Interviewer: The target is dUTP diphosphatase, and the binder is a nanobody, numbered sequentially along the chain shown.
Target sequence: MELKIERTEEAKRINLPLPLYQHEGDAGFDLRSAKQCVIQKGTRQTIPTGIKIAIPSGYFGLVKDRSGLASKHGIHTLAGVIDSGYRGEVAVVLHNFAEEDFTIDVGMRIAQLLIVPVVCVKIKETSLDETSRGADGWGSTGHK
Starting nanobody: EVQLVESGGGLVQAGGSLRLSCVASGIDVEDDYLAWYRQPPGNERDWVATIDKEFKAYADSVKGRFTVSRDNAKNTLYLQMNSLEPEDTATYYCWDEDSDIWGQGTLVTVSS

Backbone model:
């Protein structure tokens, strides 16, 4: 299975490389910022990545935090579900939970992208069958 | 505990070459977004070049003349400066984005 990627004209101009898995067994590959910006403390920004992707049918793209940005700088991804039919530029929404502004530089690795299998179901309203758990989720073996 | 130490600066004639080194401790140069900046006498600090894994970028004023690189075994960042011009005269600093730590700088003087 392959992921078809197209770089935007901006990404080509600034020589952003194609993303790659850094290590064998990595769940995702890094996304780089195509622009410089500042995420003020307590705010969010939508950051272009300079790539467009064609996710295969039966999968979706999941944008997730880079652990270092989250743990060291309080940067967290918002949203991040990319449908297989999406052909626009991949963008990353980042929220800054820290007490200081965070600067994103061009080419900085700001998130990761996972390609995840997904099942599309038909929605059917009906009576539910019984299970050993039933509705017992409150301090029982199946409790929430 | 992060430290960056620049070296390799000096006096050089226009058209000459220098290689600057930035020895790091407390970080791994293989993993970090690293950059060179320079501060010409009496001026503000300007971005020169960036390296982060396969990503490299250069200021327009140095493209084709300067090359950023790293040696992971020596934990060292390099700036190869060729075809130097008097306008390249500055104190050169390395910078680590993750820690926001700067080196103390190394002076490059390019004589005409």
């Amino acid at each position: 299975m392959e992921l078809k990627i197209e770089r935007t004209e901006e990404a080509k101009r600034i020589n952003l490389p194609l993303p790659l898995y850094q290590h064998e067994g990595d769940a995702g590959f890094d996304l780089r910022s195509a622009k410089q910006c500042v995420i003020q403390k307590g705010t969010r920004q939508t950051i272009p990545t300079g790539i467009k992707i064609a996710i295969p049918s039966g999968y979706f793209g999941l944008v997730k935090d880079r652990s270092g940005l989250a743990s060291k700088h309080g940067i967290h991804t918002l949203a991040g579900v990319i449908d297989s039919g999406y052909r626009g530029e991949v963008a990353v929404v980042l929220h800054n939970f820290a007490e200081e502004d965070f600067t994103i530089d061009v080419g900085m690795r700001i998130a990761q992208l996972l390609i995840v299998p997904v099942v599309c179901v038909k929605i059917k309203e009906t009576s539910l069958d019984e299970t050993s758990r039933g509705a017992d989720g409150w301090g029982s073996t199946g409790h929430k | 505990e992060v430290q960056l130490v620049e070296s390799g600066g000096g006096l050089v004639q226009a058209g000459g070459s220098l290689r600057l080194s930035c020895v790091a401790s407390g970080i791994d140069v293989e993993d970090d977004y690293l950059a060179w900046y320079r501060q010409p006498p009496g001026n503000e600090r300007d971005w020169v070049a960036t390296i982060d894994k396969e990503f490299k970028a250069y200021a327009d004023s140095v493209k084709g003349r300067f090359t950023v690189s790293r040696d992971n075994a020596k934990n060292t960042l390099y700036l190869q400066m060729n075809s130097l011009e008097p306008e390249d005269t500055a104190t050169y600093y390395c910078w680590d984005e993750d820690s926001d730590i700067w080196g103390q700088g190394t002076l490059v003087t390019v004589s005409s």
Every structure and every binding verdict here is computed, not measured. Take D52L + E54D + F55M, all in the nanobody's second binding loop, CDR2. What is the predicted consequence for binding?

Designer: In the starting template, Asp52 forms salt bridges with the target's Arg32 and Arg109, and its backbone hydrogen-bonds to Arg32. Glu54 also pairs with Arg32 and rests on Pro17 and Leu20. Phe55 covers Leu16, Pro17, Arg32, Val106 and Gly107. The prediction is enhanced binding, a plain gain, so all three mutations enter the template. The pose shifts: Leu52 lies against Pro17 and Arg32, and Met55 reaches Ile14, Asn15, Leu16, Val106 and Gly107, while Asp54 only grazes Asn15. Nonpolar side chains probably suit this patch, though the three changes can't be separated.

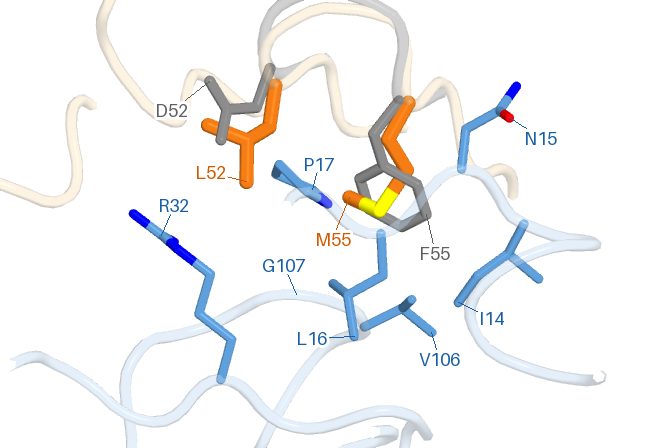
D52L + F55M, with old side chains gray, new ones orange and target residues blue, among them Ile14, Leu16, Pro17, Arg32 and Val106. The close-ups each come from a single predicted structure, whose polar contacts are dashed; the text follows the consensus of the predictions, so the two can differ.

Interviewer: Is L52Q + M55Y + A57I, again in CDR2, harmful or helpful?

Designer: In the template, Leu52 touches the target's Pro17 and Arg32, Met55 has the contacts just described, and Ala57 sits against Val106. Harmful, by a wide predicted margin, so the template stands. The model can't place this variant reliably, so there are no new contacts to read. Polar Gln52 may fit poorly beside Pro17, but the design doesn't isolate it.

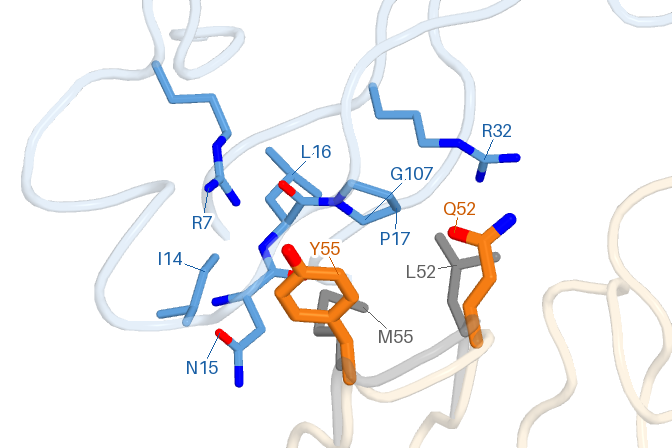
M55Y + L52Q near the target's Ile14, Leu16, Pro17 and Arg32.

Interviewer: Does M55Y + E97L + D98Q, which also reaches into the third loop, CDR3, strengthen binding?

Designer: Met55 is as before. Glu97 forms salt bridges with the target's Arg32 and Arg109, and its side chain also hydrogen-bonds to Arg109's backbone. Asp98 makes a salt bridge with Arg109. No, predicted binding gets much weaker, and none of the three is kept. No trustworthy pose emerges. Two negative charges facing arginines are gone, which is a likely part of the loss.

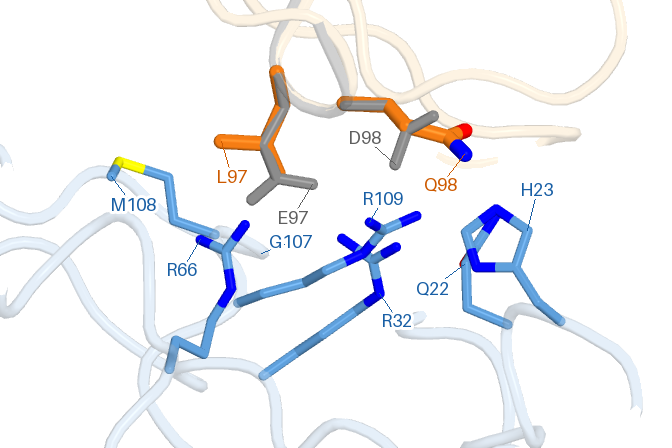
E97L + D98Q near the target's Arg32, Met108 and Arg109.

Interviewer: Consider Y33R + D54R, in CDR1 and CDR2. Does it raise, lower or preserve binding?

Designer: Tyr33's side chain hydrogen-bonds to the backbone of the target's Val106 and lies against Val106, Gly107 and Met108. Asp54 only grazes Asn15. The prediction is that the pair lowers binding, and severely, so the template is unchanged. The variant's contacts can't be resolved. Two added positive charges probably sit badly in a site that already holds Arg32 and Arg109.

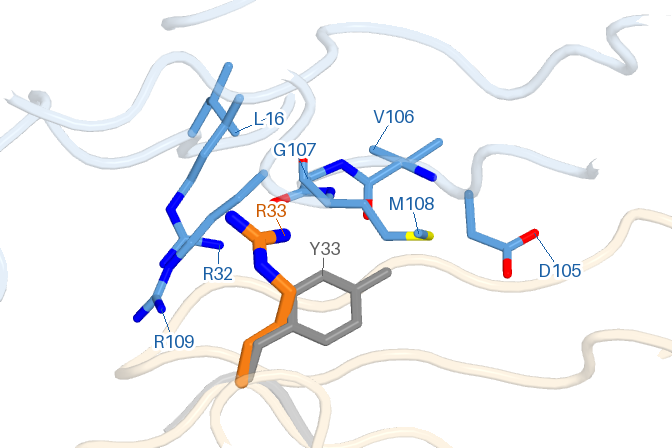
Y33R near the target's Arg32, Val106, Met108 and Arg109.

Interviewer: Would L52G + K53R, neighbours in CDR2, be a stronger or a weaker candidate?

Designer: Leu52 touches the target's Pro17 and Arg32, and Lys53 also rests on Pro17. Weaker, it seems: the predicted drop is large, and the template stays put. The computed pose is too uncertain to show what replaces those contacts. Glycine has no side chain to cover Pro17, a plausible contributor, while K53R keeps the positive charge.

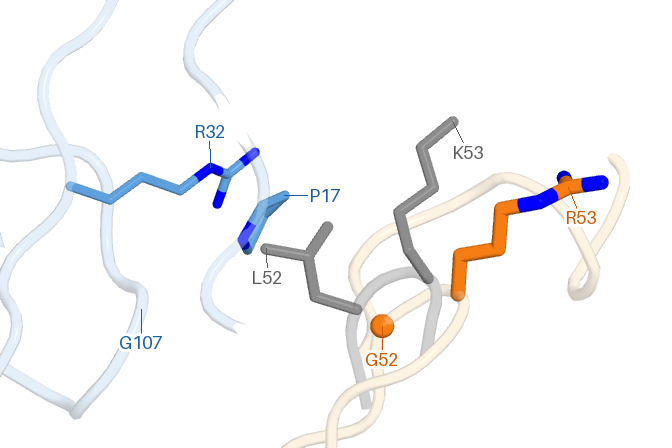
L52G + K53R beside the target's Pro17, Arg32 and Gly107.

Interviewer: What does L52W + D98N do to binding?

Designer: Here Leu52's contacts with the target's Pro17 and Arg32 are at stake, along with Asp98's salt bridge to Arg109. Reduced binding is predicted, a plain loss rather than a collapse, and the template holds. Trp52 still touches Pro17 and Arg32, and Asn98 hydrogen-bonds to Arg109. Nearby, Trp47 gains Val106 while Tyr33 loses it. Swapping a charged partner for a neutral one may cost some attraction to Arg109.

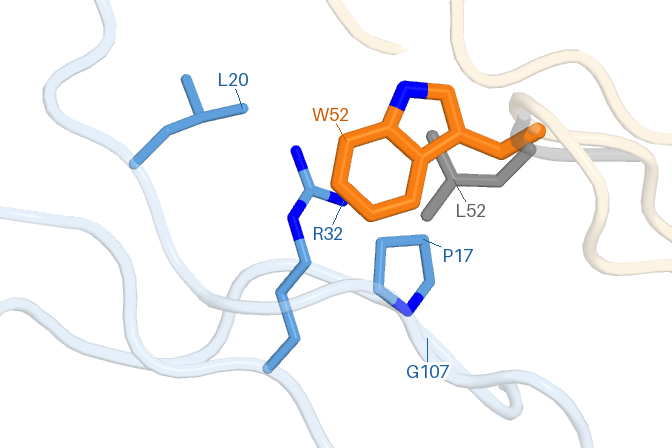
L52W beside the target's Pro17, Leu20 and Arg32.

Interviewer: And Y33Q + A57Y + E97W, one mutation in each loop: harmful or helpful?

Designer: Tyr33 holds the target's Val106, Gly107 and Met108, Ala57 touches Val106, and Glu97 pairs with Arg32 and Arg109. Harmful, apparently, with a large predicted loss, so nothing carries forward. The model settles on no clear arrangement. Trp97 can't supply the negative charge those arginines face, which probably matters, though three changes are tangled together.

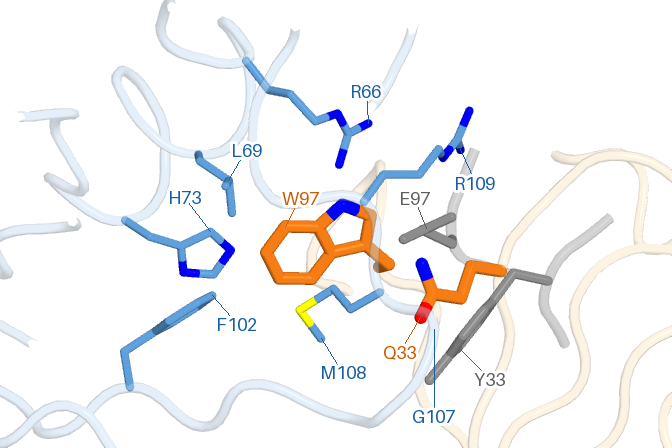
E97W + Y33Q near the target's Gly107, Met108 and Arg109.

Interviewer: Does Y33K + D100N strengthen binding?

Designer: Tyr33 has the same contacts with the target's Val106, Gly107 and Met108, and Asp100, in CDR3, forms a salt bridge with Lys72. No, binding is predicted to get far weaker, and the template remains. New contacts can't be read with confidence. Both mutations make the nanobody more positive, which probably disfavors a site containing Lys72, Arg32 and Arg109.

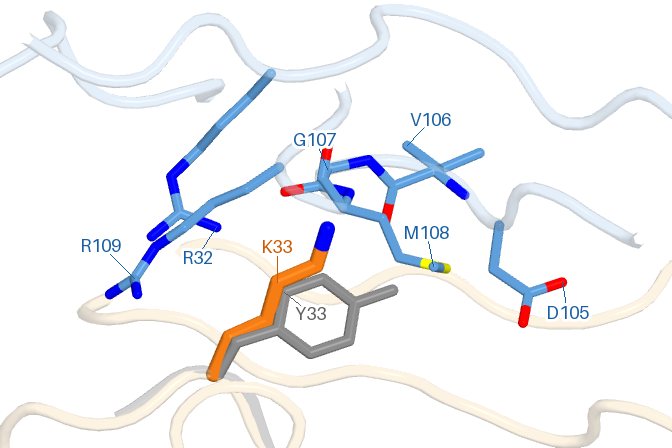
Y33K near the target's Val106, Gly107, Met108 and Arg109.

Interviewer: Consider L52S + D98G. Raise, lower or preserve?

Designer: Leu52 covers the target's Pro17 and Arg32, while Asp98 pairs with Arg109. It lowers binding sharply, according to the prediction, so both original residues stay. The pose is left unresolved. Serine is small and polar, and glycine removes the charge altogether, so both contacts are probably diminished.

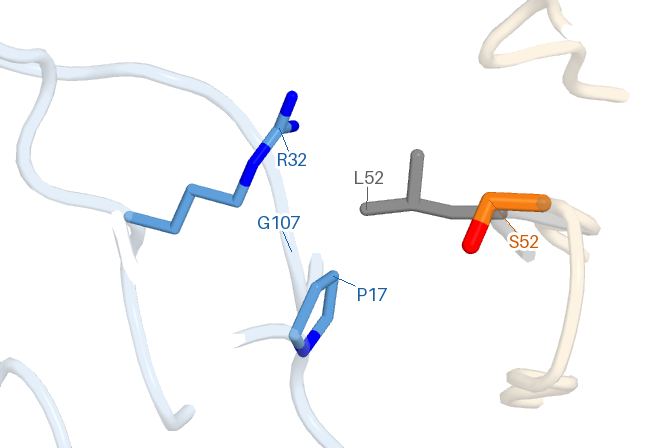
L52S beside the target's Pro17 and Arg32.

Interviewer: Would Y33F + W95L make a stronger or a weaker candidate?

Designer: Tyr33 hydrogen-bonds to the backbone of the target's Val106. Trp95, in CDR3, has no steady target contact in this template. Weaker, it seems, and by a lot in the prediction, so the template is kept. No dependable pose is available. Phe33 lacks the hydroxyl needed for that hydrogen bond, but the contacts alone don't explain so large a drop.

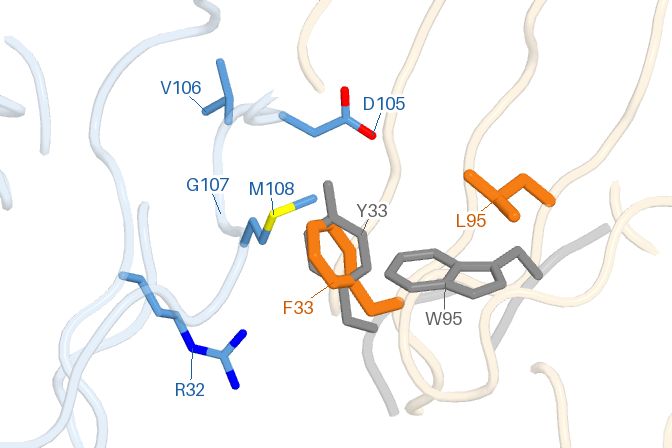
Y33F + W95L near the target's Asp105, Val106 and Met108.

Interviewer: Now Y33F + K53R. What is the consequence this time?

Designer: The starting contacts are Tyr33's with the target's Val106, Gly107 and Met108, and Lys53's with Pro17. Reduced binding is the prediction, a plain loss, and neither mutation is adopted. Phe33 still covers Val106, Gly107 and Met108 and adds Asp105, but the hydrogen bond is gone. Arg53 keeps Pro17 yet sits near Arg32, a like charge. Either effect could contribute.

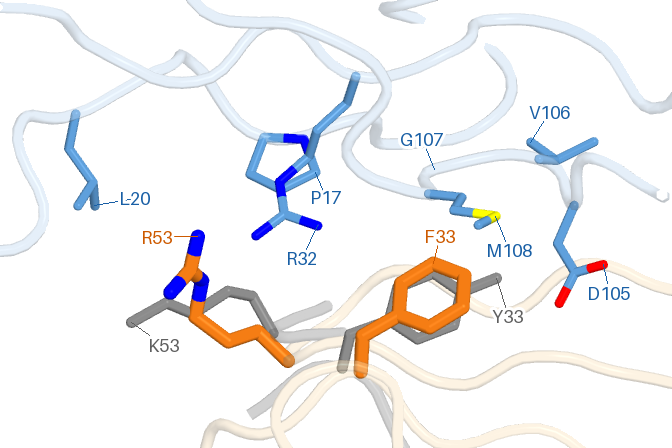
Y33F + K53R near the target's Pro17, Arg32, Val106 and Met108.

Interviewer: Is L52Y + E97D harmful or helpful?

Designer: Leu52 touches the target's Pro17 and Arg32, and Glu97 bridges Arg32 and Arg109. Harmful, with a large predicted loss, so the template doesn't move. The variant's placement is too unsure to interpret. Asp97 keeps the negative charge but is shorter, so it may reach the arginines less well; Tyr52 could equally be responsible.

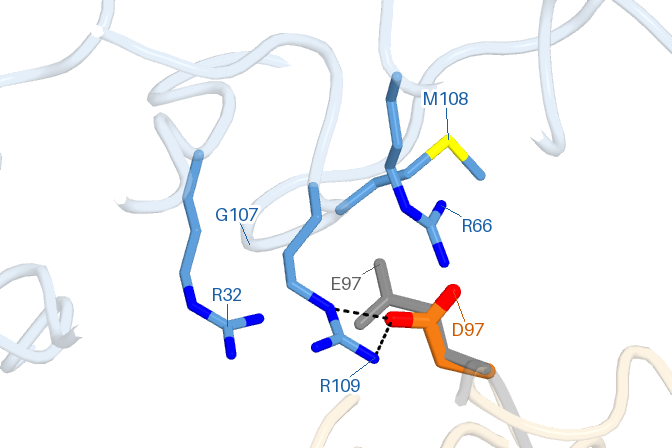
E97D near the target's Arg32, Met108 and Arg109.

Interviewer: Does D28I + A57L, in CDR1 and CDR2, strengthen binding?

Designer: Asp28 has no steady target contact, and Ala57 touches only the target's Val106. Yes, it is predicted to strengthen binding, a plain gain, and both mutations join the template. Leu57 now reaches Ile14 as well as Val106, and Trp95 picks up Met108. In exchange, Met55 lets go of Val106 and Gly107, and Trp47 loses Gln36. The larger nonpolar Leu57 is a likely contributor; Ile28 still touches nothing steadily, so its share is unclear.

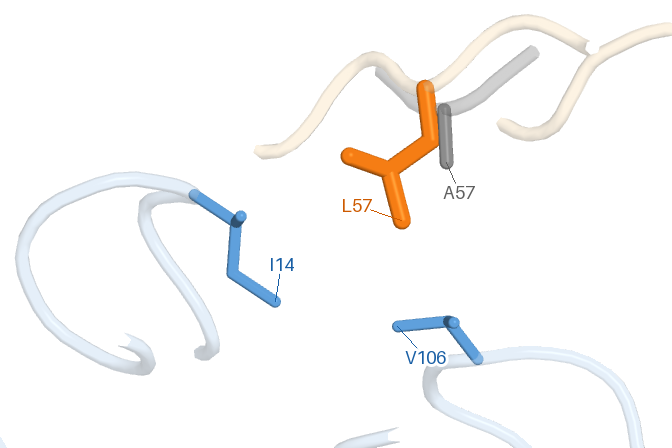
A57L between the target's Ile14 and Val106.

Interviewer: Consider L52M + L57P + W95L. Does it raise, lower or preserve binding?

Designer: In the new template, Leu52 covers the target's Pro17 and Arg32, Leu57 covers Ile14 and Val106, and Trp95 touches Met108. The prediction says it lowers binding greatly, so all three are dropped. The pose shifts: Met52 touches Leu20, Pro57 touches Pro17, and Leu95 touches nothing steadily. Tyr33 loses its hydrogen bond to Val106 and its contacts with Gly107 and Met108. That broad loss of contact probably explains the fall, whichever mutation starts it.

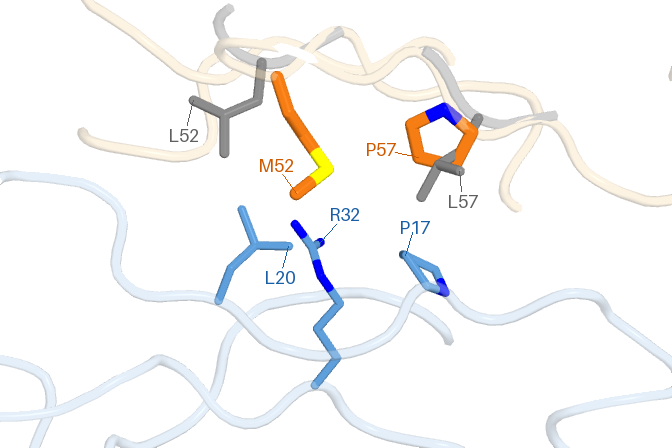
L52M + L57P near the target's Pro17, Leu20 and Arg32.

Interviewer: Would Y33T + M55I + E97D be stronger or weaker?

Designer: Tyr33 holds the target's Val106, Gly107 and Met108, Met55 touches Ile14, Asn15 and Leu16, and Glu97 pairs with Arg32 and Arg109. Weaker, with a large predicted drop, so the template survives intact. No convincing pose supports a contact-by-contact account. Thr33 is small and not aromatic, so it probably covers less of the surface.

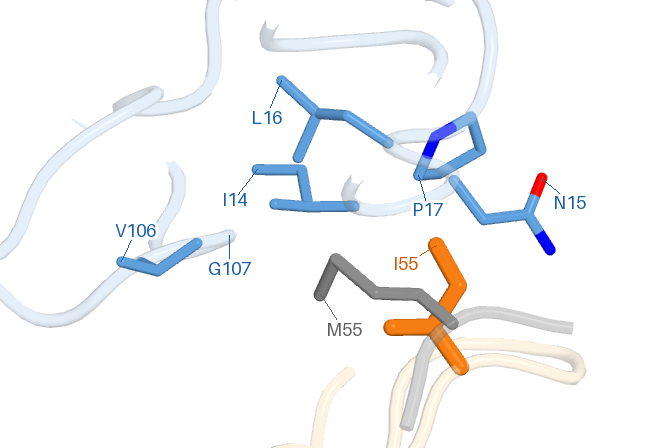
M55I near the target's Ile14, Asn15, Leu16 and Pro17.

Interviewer: Which design is best overall, then?

Designer: The template carrying D28I + D52L + E54D + F55M + A57L, predicted to bind far better than the start.
Best design: EVQLVESGGGLVQAGGSLRLSCVASGIIVEDDYLAWYRQPPGNERDWVATILKDMKLYADSVKGRFTVSRDNAKNTLYLQMNSLEPEDTATYYCWDEDSDIWGQGTLVTVSS

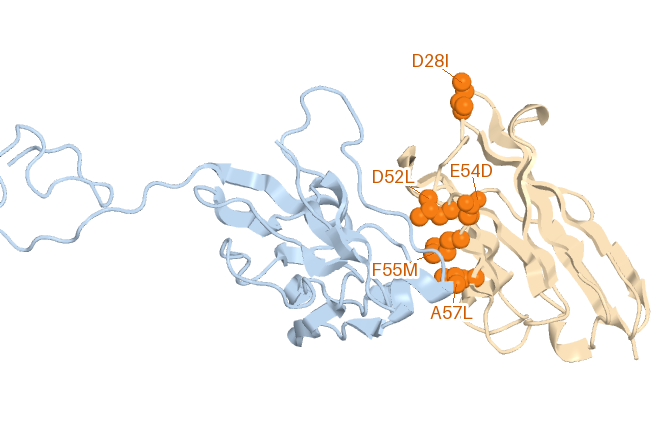
The whole complex, target pale blue and nanobody pale orange, with the side chains changed from the start as orange spheres.

Interviewer: What does this target want from a binder?

Designer: The predictions favor three things. First, nonpolar CDR2 side chains: Leu52 on the target's Pro17 and Arg32, Met55 on Ile14, Asn15 and Leu16, and Leu57 on Ile14 and Val106. Bulk or greasiness alone isn't enough, since designs with Trp52, Tyr55 or Ile55 all fall. Second, Tyr33, which pairs an aromatic face with a hydrogen bond to Val106; all five replacements sit in losing designs. Third, negative charge in CDR3: Glu97 and Asp98 toward Arg32 and Arg109, and Asp100 toward Lys72. Keeping Trp95 against Met108 also looks prudent. What to avoid is extra positive charge near those arginines, and neutral or shortened stand-ins for the acids. Every design combines mutations, so these are patterns across designs, not proof for any single residue.